A two-helix minibinder against a DUF1893 domain-containing protein

The starting design is a 64-residue minibinder that lays two helices against a DUF1893 domain-containing protein from Ellagibacter isolourithinifaciens. All structures and effects on binding described here come from computation, with no experiment behind them.

Target sequence: MGPSSMSAAFVLVTSDAYPLAWYALQRVLRAIEGAWMQLETPNDITLKADDAELAHATLLTTEGATCVAVRNDEVAITRERGVKPLLQWISEGRSFEGWSVADKVVGKAPALLYVQLKPAVVYAIAMSEAARDILLANGIACGCEDLVPFIMNHAGDGQCPMDACVAGISDPREAERAIRECARQMAASRK

Starting design: MTPKEREVKREKEEARDKFARRFVRILRKGREEGEPWAETKRIVEDAFNEYMREYAAIEAKLFE

Predicted structure:
Amino acid sequence: MGPSSMSAAFVLVTSDAYPLAWYALQRVLRAIEGAWMQLETPNDITLKADDAELAHATLLTTEGATCVAVRNDEVAITRERGVKPLLQWISEGRSFEGWSVADKVVGKAPALLYVQLKPAVVYAIAMSEAARDILLANGIACGCEDLVPFIMNHAGDGQCPMDACVAGISDPREAERAIRECARQMAASRK
Amino acid sequence: MTPKEREVKREKEEARDKFARRFVRILRKGREEGEPWAETKRIVEDAFNEYMREYAAIEAKLFE
Repeated sequence: MGPSSMSAAFVLVTSDAYPLAWYALQRVLRAIEGAWMQLETPNDITLKADDAELAHATLLTTEGATCVAVRNDEVAITRERGVKPLLQWISEGRSFEGWSVADKVVGKAPALLYVQLKPAVVYAIAMSEAARDILLANGIACGCEDLVPFIMNHAGDGQCPMDACVAGISDPREAERAIRECARQMAASRK
Repeated sequence: MTPKEREVKREKEEARDKFARRFVRILRKGREEGEPWAETKRIVEDAFNEYMREYAAIEAKLFE
């Protein structure tokens, strides 16, 4: 029998993730207290800005999340990268009407897929100029932390391959088909 | 990855997603009801700490 005061009361075993997760939470809470999310809206559209702000905050505070969608109390979260979750949602026949989406990276390819999913808002950490233009032209409000000329590939020496696959395409269904073909080709070449 | 490691990963993701839904709900309710920010922030922090205790308990299963 050790003294009870020595054995447990002051030794906490926590996850190695706790300090970073707490810091991320505090940064997000300070941002929510102090600032409006800035969105570009199509004229005559009323937005539920709270859902977009909450989707963004949730994206920033949920480890591994790449895309978060919010509608009132409903929350959808994915950790899959790239266009994969969007393609899956389209295959499932899922509509995002009334939802606000926060996404890590939105180039032209994801933007054309979002046109089919029809969210009210897409807010990105990084958004390309083409993506912004596509979303606004199709009645989807958008915003971003960083607006960039185009999304870079992993190597940093060229354009994102998914965005390259749709460079000459404006029709969302044609884009989806091209994206699926490109994804299949990229999966095959990794073998 | 072992079956146990796979189950622990799944449980951790479920705990994170549960916290994310509470986070959204707490923040929205605070805004809609005009709750002082300090109170909303405290409620979020309490939920976060509950989540992190759950997370740690899930991780501990790797050493069973």

The binder's first helix crosses a hydrophobic patch around target Leu54, Val70 and Val75, with salt bridges on either side. Its second helix follows the target helix bearing Trp22, Leu25 and Leu29. Replacements are always in the binder, and the starting design is the first running best.

The first variant changes Asp17 to Glu and Arg28 to Gln. Asp17 pairs with target Arg79 and rests on Ile77. Arg28 forms salt bridges with target Asp51 and Asp73, lies against Leu54 and hydrogen-bonds to the Asn72 backbone. Predicted binding is greatly reduced, and no reliable complex emerges. Neutral glutamine cannot form those salt bridges, though the longer acid at position 17 may also fit poorly.

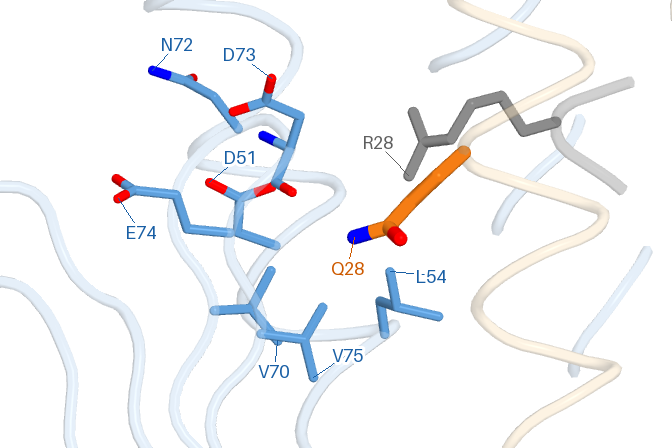
Arg28 to Gln near target Asp51, Asn72 and Asp73, with the old side chain gray, the new one orange and target residues blue. Each close-up shows one of several predicted models, with close polar atoms joined by dashes; only those that persist from model to model count as bonds in the text.

Another variant combines Phe19 to Met, Arg25 to Thr and Arg28 to Asn. Phe19 only grazes target Leu25 and Arg25 grazes target Asp73, while Arg28 holds the acidic pair. Predicted binding is sharply reduced. Asn28 hydrogen-bonds to target Asp73 and the Asn72 backbone, but the salt bridges and Leu54 packing are gone. This acidic site probably needs a long, positive side chain.

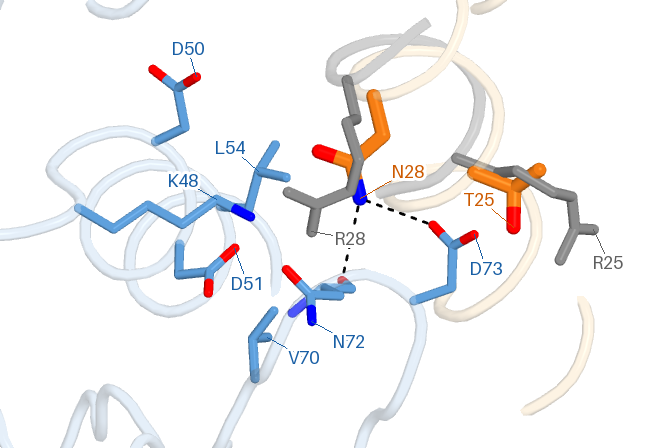
Arg28 to Asn and Arg25 to Thr near target Asp51, Asn72 and Asp73.

Val24 to Phe comes with Glu45 to Ile and Met52 to Lys. Val24 nestles among target Leu54, Val70 and Val75, Glu45 meets target Trp22 and Gln26, and Met52 rests on target Tyr18. Predicted binding is heavily reduced, with no dependable placement. A phenyl ring may overfill the valine's space, although losing the Gln26 hydrogen bond or putting a charge beside Tyr18 could also matter.

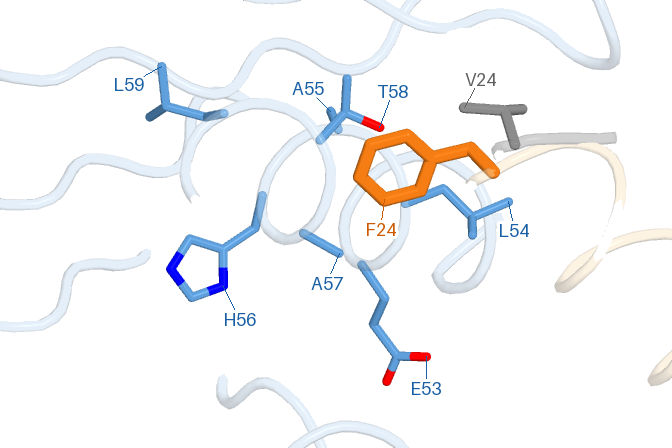
Val24 to Phe, overlaid on the earlier design's pose, near target Leu54, Ala57 and Thr58.

Glu13 to Ile and Lys41 to Met alter residues lying against target Arg79 and Leu29, respectively. Predicted binding is much reduced, and the binder's position becomes uncertain. Methionine ought to suit a leucine neighbor, so removing the acid beside Arg79 is the more plausible cause.

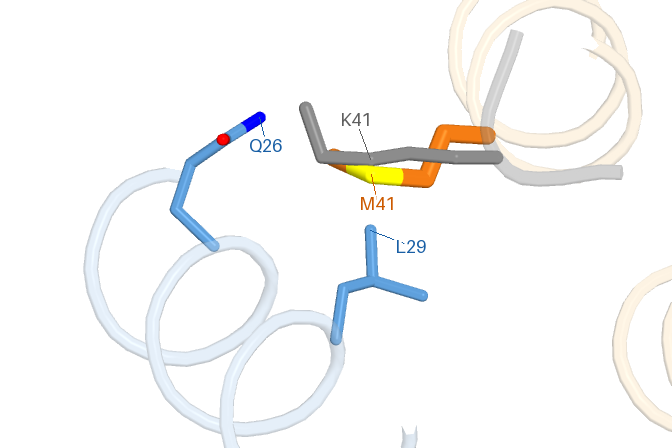
Lys41 to Met near target Gln26 and Leu29.

Arg31 to Ala is paired with Phe48 to Tyr. Arg31 bridges target Asp50 and Glu53, and Phe48 sits among target Tyr18, Ala21, Trp22 and Leu25. The result is a large reduction in predicted binding, without a trustworthy complex. Alanine gives up the charge pairing, and the added hydroxyl may crowd the ring's niche.

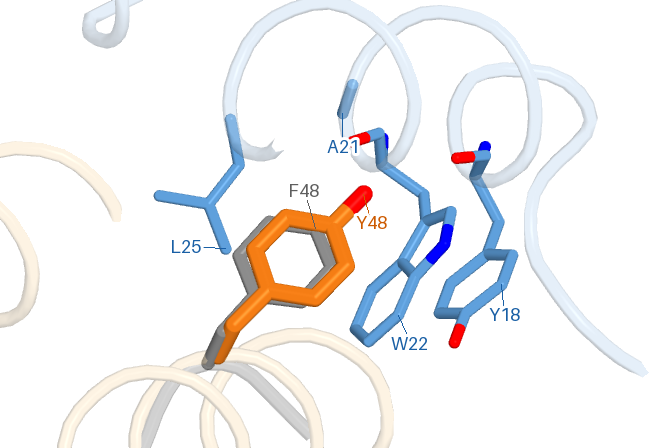
Phe48 to Tyr, overlaid on the earlier design's pose, among target Tyr18, Ala21, Trp22 and Leu25.

Tyr55 to Ala and Glu59 to Gln affect the end of the second helix, where both original residues touch target Ser15. Predicted binding is essentially unchanged, and the starting design remains the running best. Neither new residue keeps a lasting contact, suggesting that this edge contributes little.

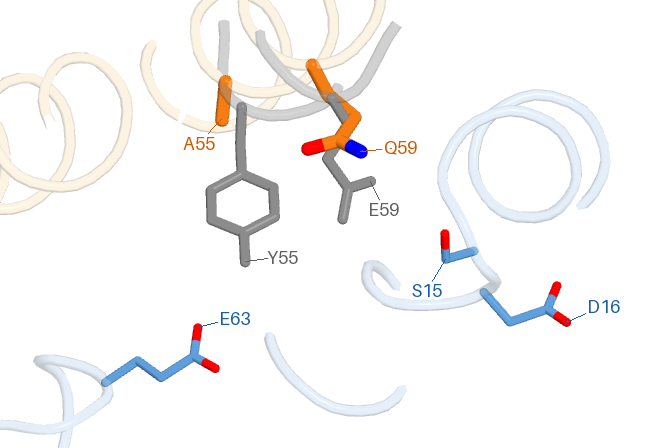
Glu59 to Gln and Tyr55 to Ala near target Ser15, Asp16 and Glu63.

Glu13 to Asp shortens the acid lying against target Arg79, while Lys29 to Arg changes a residue away from the interface. Predicted binding is improved, and both replacements enter the running best. Asp13 now forms a salt bridge with target Arg79, as binder Asp17 does. Since Arg29 still makes no regular contact, the better-placed carboxylate is the likelier explanation.

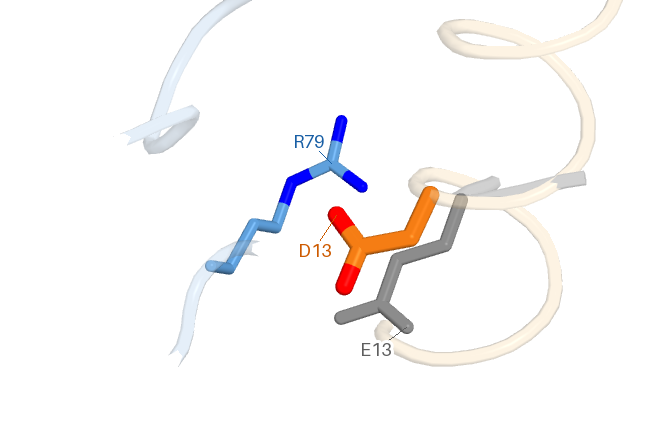
Glu13 to Asp beside target Arg79.

On this background, Asp13 to Arg joins Arg25 to Ala and Arg53 to Val. Asp13 pairs with target Arg79, whereas the two arginines merely brush target Asp73 and Val13. Predicted binding is drastically reduced, and no convincing arrangement is found. Repulsion between the new arginine and target Arg79 is a natural suspect.

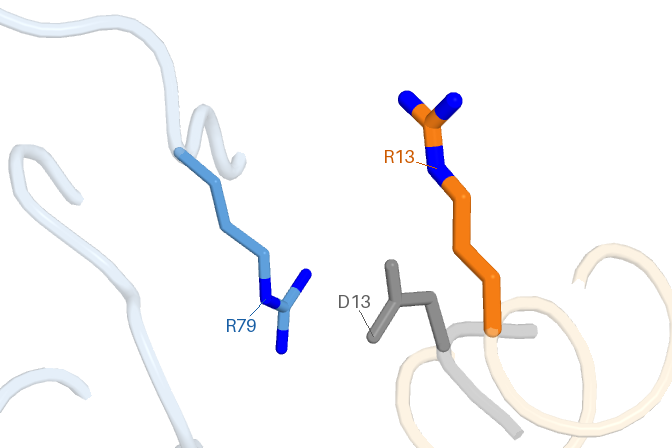
Asp13 to Arg beside target Arg79.

Phe48 to His, Asn49 to His and Tyr55 to Lys all lie in the second helix. Phe48 fills the niche by target Trp22, Asn49 hydrogen-bonds to target Tyr18, and Tyr55 touches target Ser15 and Ala17. Predicted binding is strongly reduced. His48 loses target Tyr18, His49 keeps the hydrogen bond and adds Trp22, and Lys55 pairs with target Glu63. Farther off, binder Asp13 lets go of target Arg79, which may matter more than the local changes.

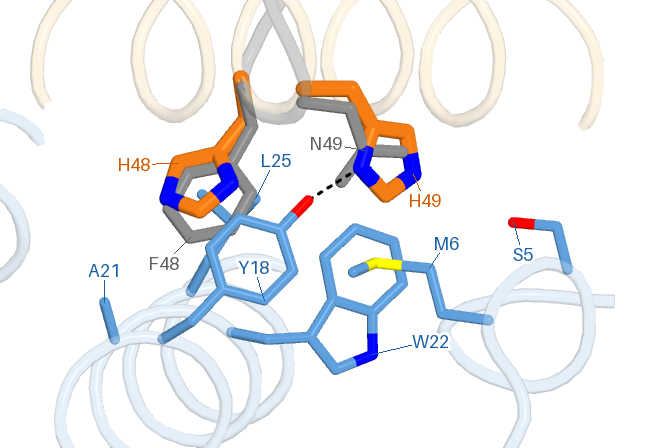
Phe48 to His and Asn49 to His near target Tyr18, Ala21, Trp22 and Leu25.

Phe48 to His, in the same niche, is also tried with Lys18 to Arg and Tyr51 to Asn, at positions without stable target contacts. Here predicted binding is improved, and all three are carried forward. His48 packs against target Ala21, Trp22 and Leu25, while Arg18 and Asn51 stay clear. Binder Tyr55 gains target Tyr18 and Glu63, and binder Arg16 trades Glu63 for the target Thr61 backbone, ending its close approach to the like-charged Arg79. These indirect adjustments may underlie the gain.

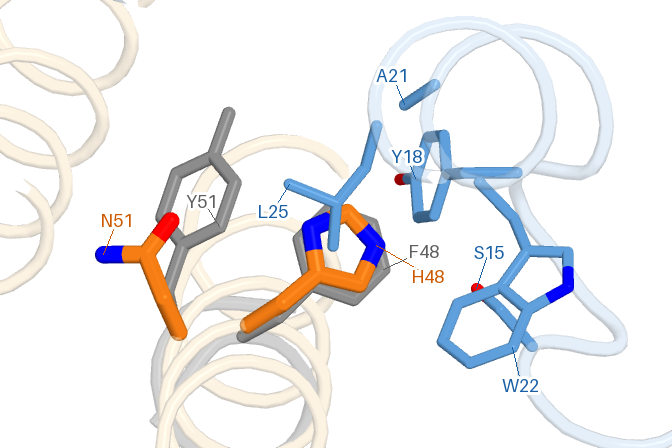
Phe48 to His and Tyr51 to Asn near target Tyr18, Trp22 and Leu25.

Glu33 to Ala changes a binder residue off the interface, and Tyr55 to Lys removes the ring touching target Tyr18 and Glu63. Predicted binding stays about level, so neither is kept. Lys55 pairs with target Asp16 and binder Arg16 returns to target Glu63, apparently an even exchange.

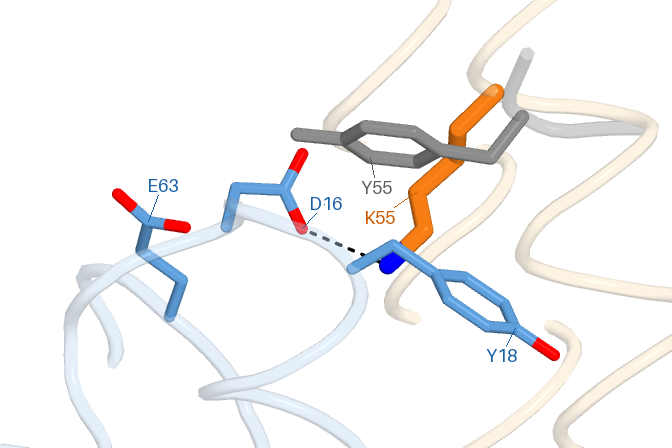
Tyr55 to Lys near target Asp16, Tyr18 and Glu63.

Phe23 to Asn, Trp37 to Tyr and Lys41 to Asn are made together. Phe23 contacts target Leu25 and Ala57. Trp37 covers target Leu29 and Ile32 and hydrogen-bonds to target Glu33, while Lys41 skims target Gln26 and Leu29. Predicted binding is severely reduced, leaving no credible complex. Shrinking both aromatic residues probably sacrifices too much hydrophobic packing.

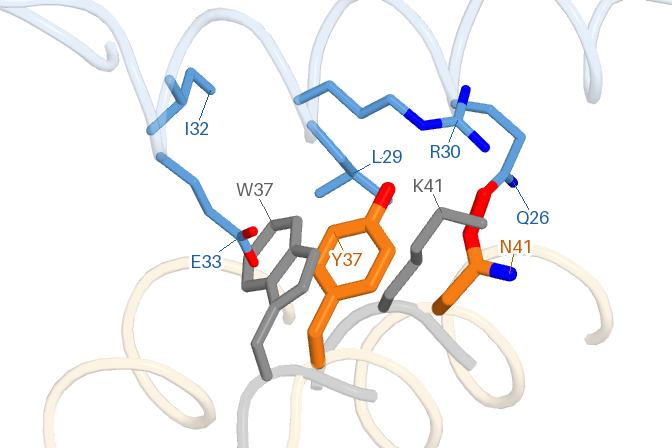
Trp37 to Tyr and Lys41 to Asn near target Gln26, Leu29, Ile32 and Glu33.

Arg16 to His and Trp37 to Asn replace the partners of the target Thr61 backbone and the target Leu29 patch, respectively. Predicted binding is again greatly reduced. Asn37 scarcely reaches target Glu33, and His16 just grazes target Arg79. The binder shifts, its Val44 leaving target Leu25 and its Glu45 leaving target Trp22 and Gln26. The broad indole seems to anchor the second helix.

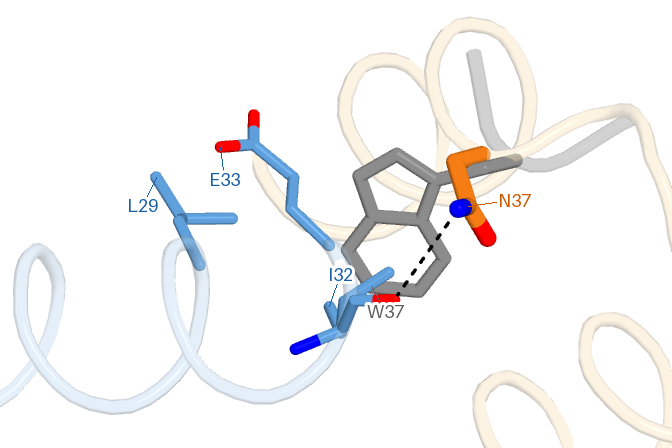
Trp37 to Asn near target Leu29, Ile32 and Glu33.

Phe23 to Tyr accompanies Arg31 to Lys. Phe23 lies on target Leu25 and Ala57, and Arg31 touches target Trp36 and Asp50 while pairing with Glu53. Predicted binding is reduced. Tyr23 hydrogen-bonds to target Ala57, Thr58 and Thr61 but leaves Leu25, and binder Val24 loses target Val70. Lys31 retains the salt bridge. The new polar contacts may not repay the lost nonpolar packing.

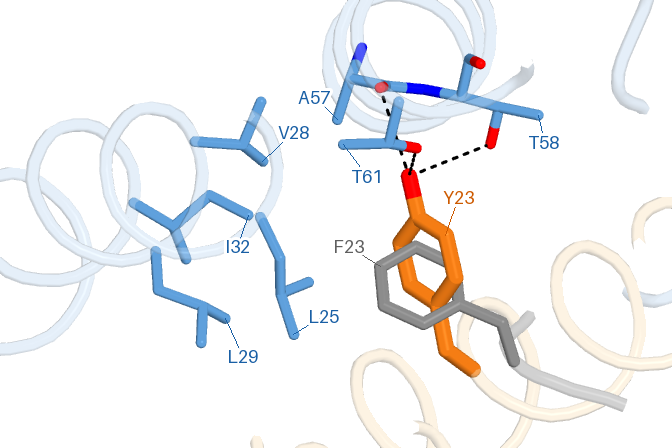
Phe23 to Tyr near target Leu25, Ala57, Thr58 and Thr61.

Arg28 to Glu, Arg31 to Tyr and Ala56 to Leu replace the arginines facing target Asp51, Asp73 and Glu53, along with an alanine against target Tyr18. A steep reduction in predicted binding follows, with no settled placement. Both positive charges are gone, and Glu28 would probably be repelled by the target's aspartates.

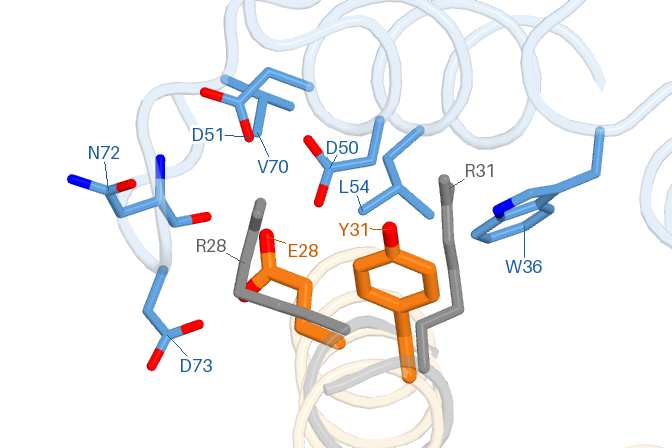
Arg28 to Glu and Arg31 to Tyr, overlaid on the earlier design's pose, near target Asp50, Asp51 and Asp73.

Arg16 to Gly is combined with Asn49 to His and Tyr55 to Lys. Arg16 bonds to the target Thr61 backbone, Asn49 lightly touches target Thr14, Ser15 and Trp22, and Tyr55 meets target Tyr18 and Glu63. Predicted binding is improved, making this the running best. His49 packs against target Trp22, Gly16 only brushes target Thr62, and Lys55 has no persistent partner. Ring packing or the removal of a positive charge near target Arg79 may help. The replacements at 48, 49 and 55 fared poorly together earlier, so their effect appears to depend on context.

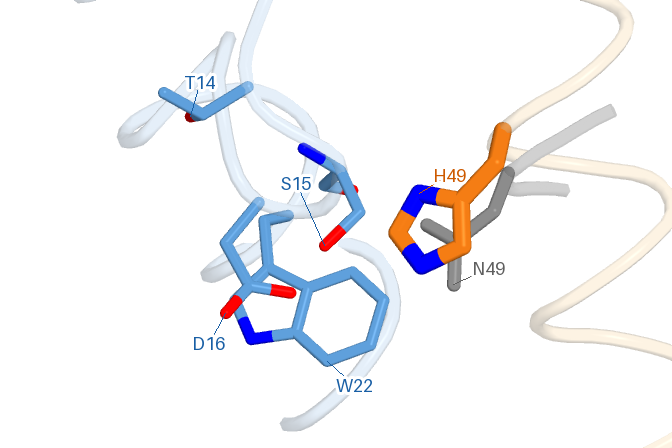
Asn49 to His near target Thr14, Ser15 and Trp22.

Phe23 to Gln, Val44 to Ala and Ala56 to Phe come next. Phe23 rests on target Leu25 and Ala57, Val44 on target Leu25 and Leu29, and Ala56 now has no partner. Predicted binding is reduced. Gln23 hydrogen-bonds to target Thr61, Ala44 hardly reaches the leucines, and Phe56 finds no contact. Thinner packing around target Leu25 is the probable cost.

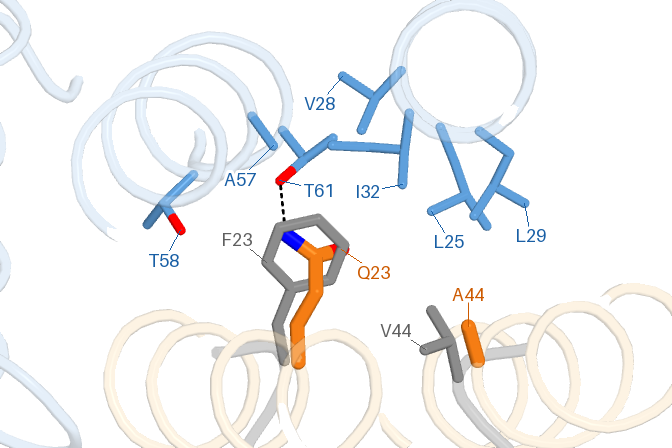
Phe23 to Gln and Val44 to Ala near target Leu25, Leu29 and Thr61.

Asp13 to Val and Asp17 to Gln neutralize the acids paired with target Arg79, and Arg21 to Ala trims a side chain resting on target Val75. Predicted binding is sharply reduced, and the complex cannot be placed reliably. Leaving Arg79 without either partner likely accounts for much of the loss.

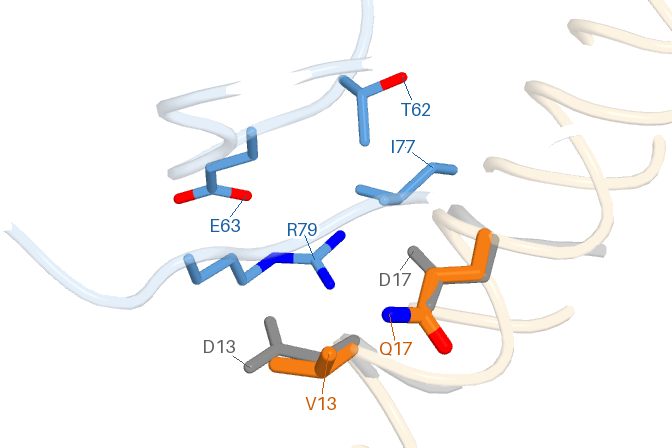
Asp17 to Gln and Asp13 to Val, overlaid on the earlier design's pose, near target Ile77 and Arg79.

The best design overall carries Glu13 to Asp, Arg16 to Gly, Lys18 to Arg, Lys29 to Arg, Phe48 to His, Asn49 to His, Tyr51 to Asn and Tyr55 to Lys. Its interface is modelled with confidence, and its predicted binding is greatly improved over the start.

Final design: MTPKEREVKREKDEAGDRFARRFVRILRRGREEGEPWAETKRIVEDAHHENMREKAAIEAKLFE

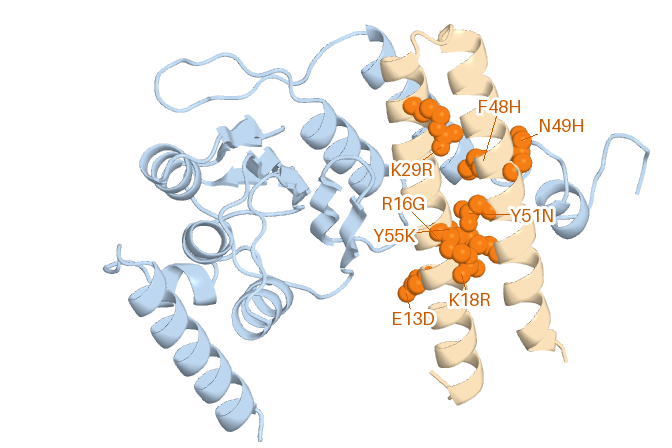
The whole final complex, with the target pale blue, the binder pale orange and side chains that differ from the start as orange spheres.

Because replacements always came in groups, the role of each position is inferred. The predictions favor complementary charges around a closely fitted hydrophobic center. Binder positions 13 and 17 suit aspartates facing target Arg79, while 28 and 31 suit arginines facing target Asp51, Asp73, Asp50 and Glu53. Between them, the favored residues are Phe23 against target Leu25 and Ala57, and a compact Val24 against target Leu54, Val70 and Val75. On the second helix, Trp37 and Val44 cover the patch around target Leu29, and histidines at 48 and 49 can pack against target Trp22. Position 55 is comparatively forgiving. The predictions argue against neutralizing or reversing the paired charges, making position 23 polar, enlarging position 24 or shrinking position 37.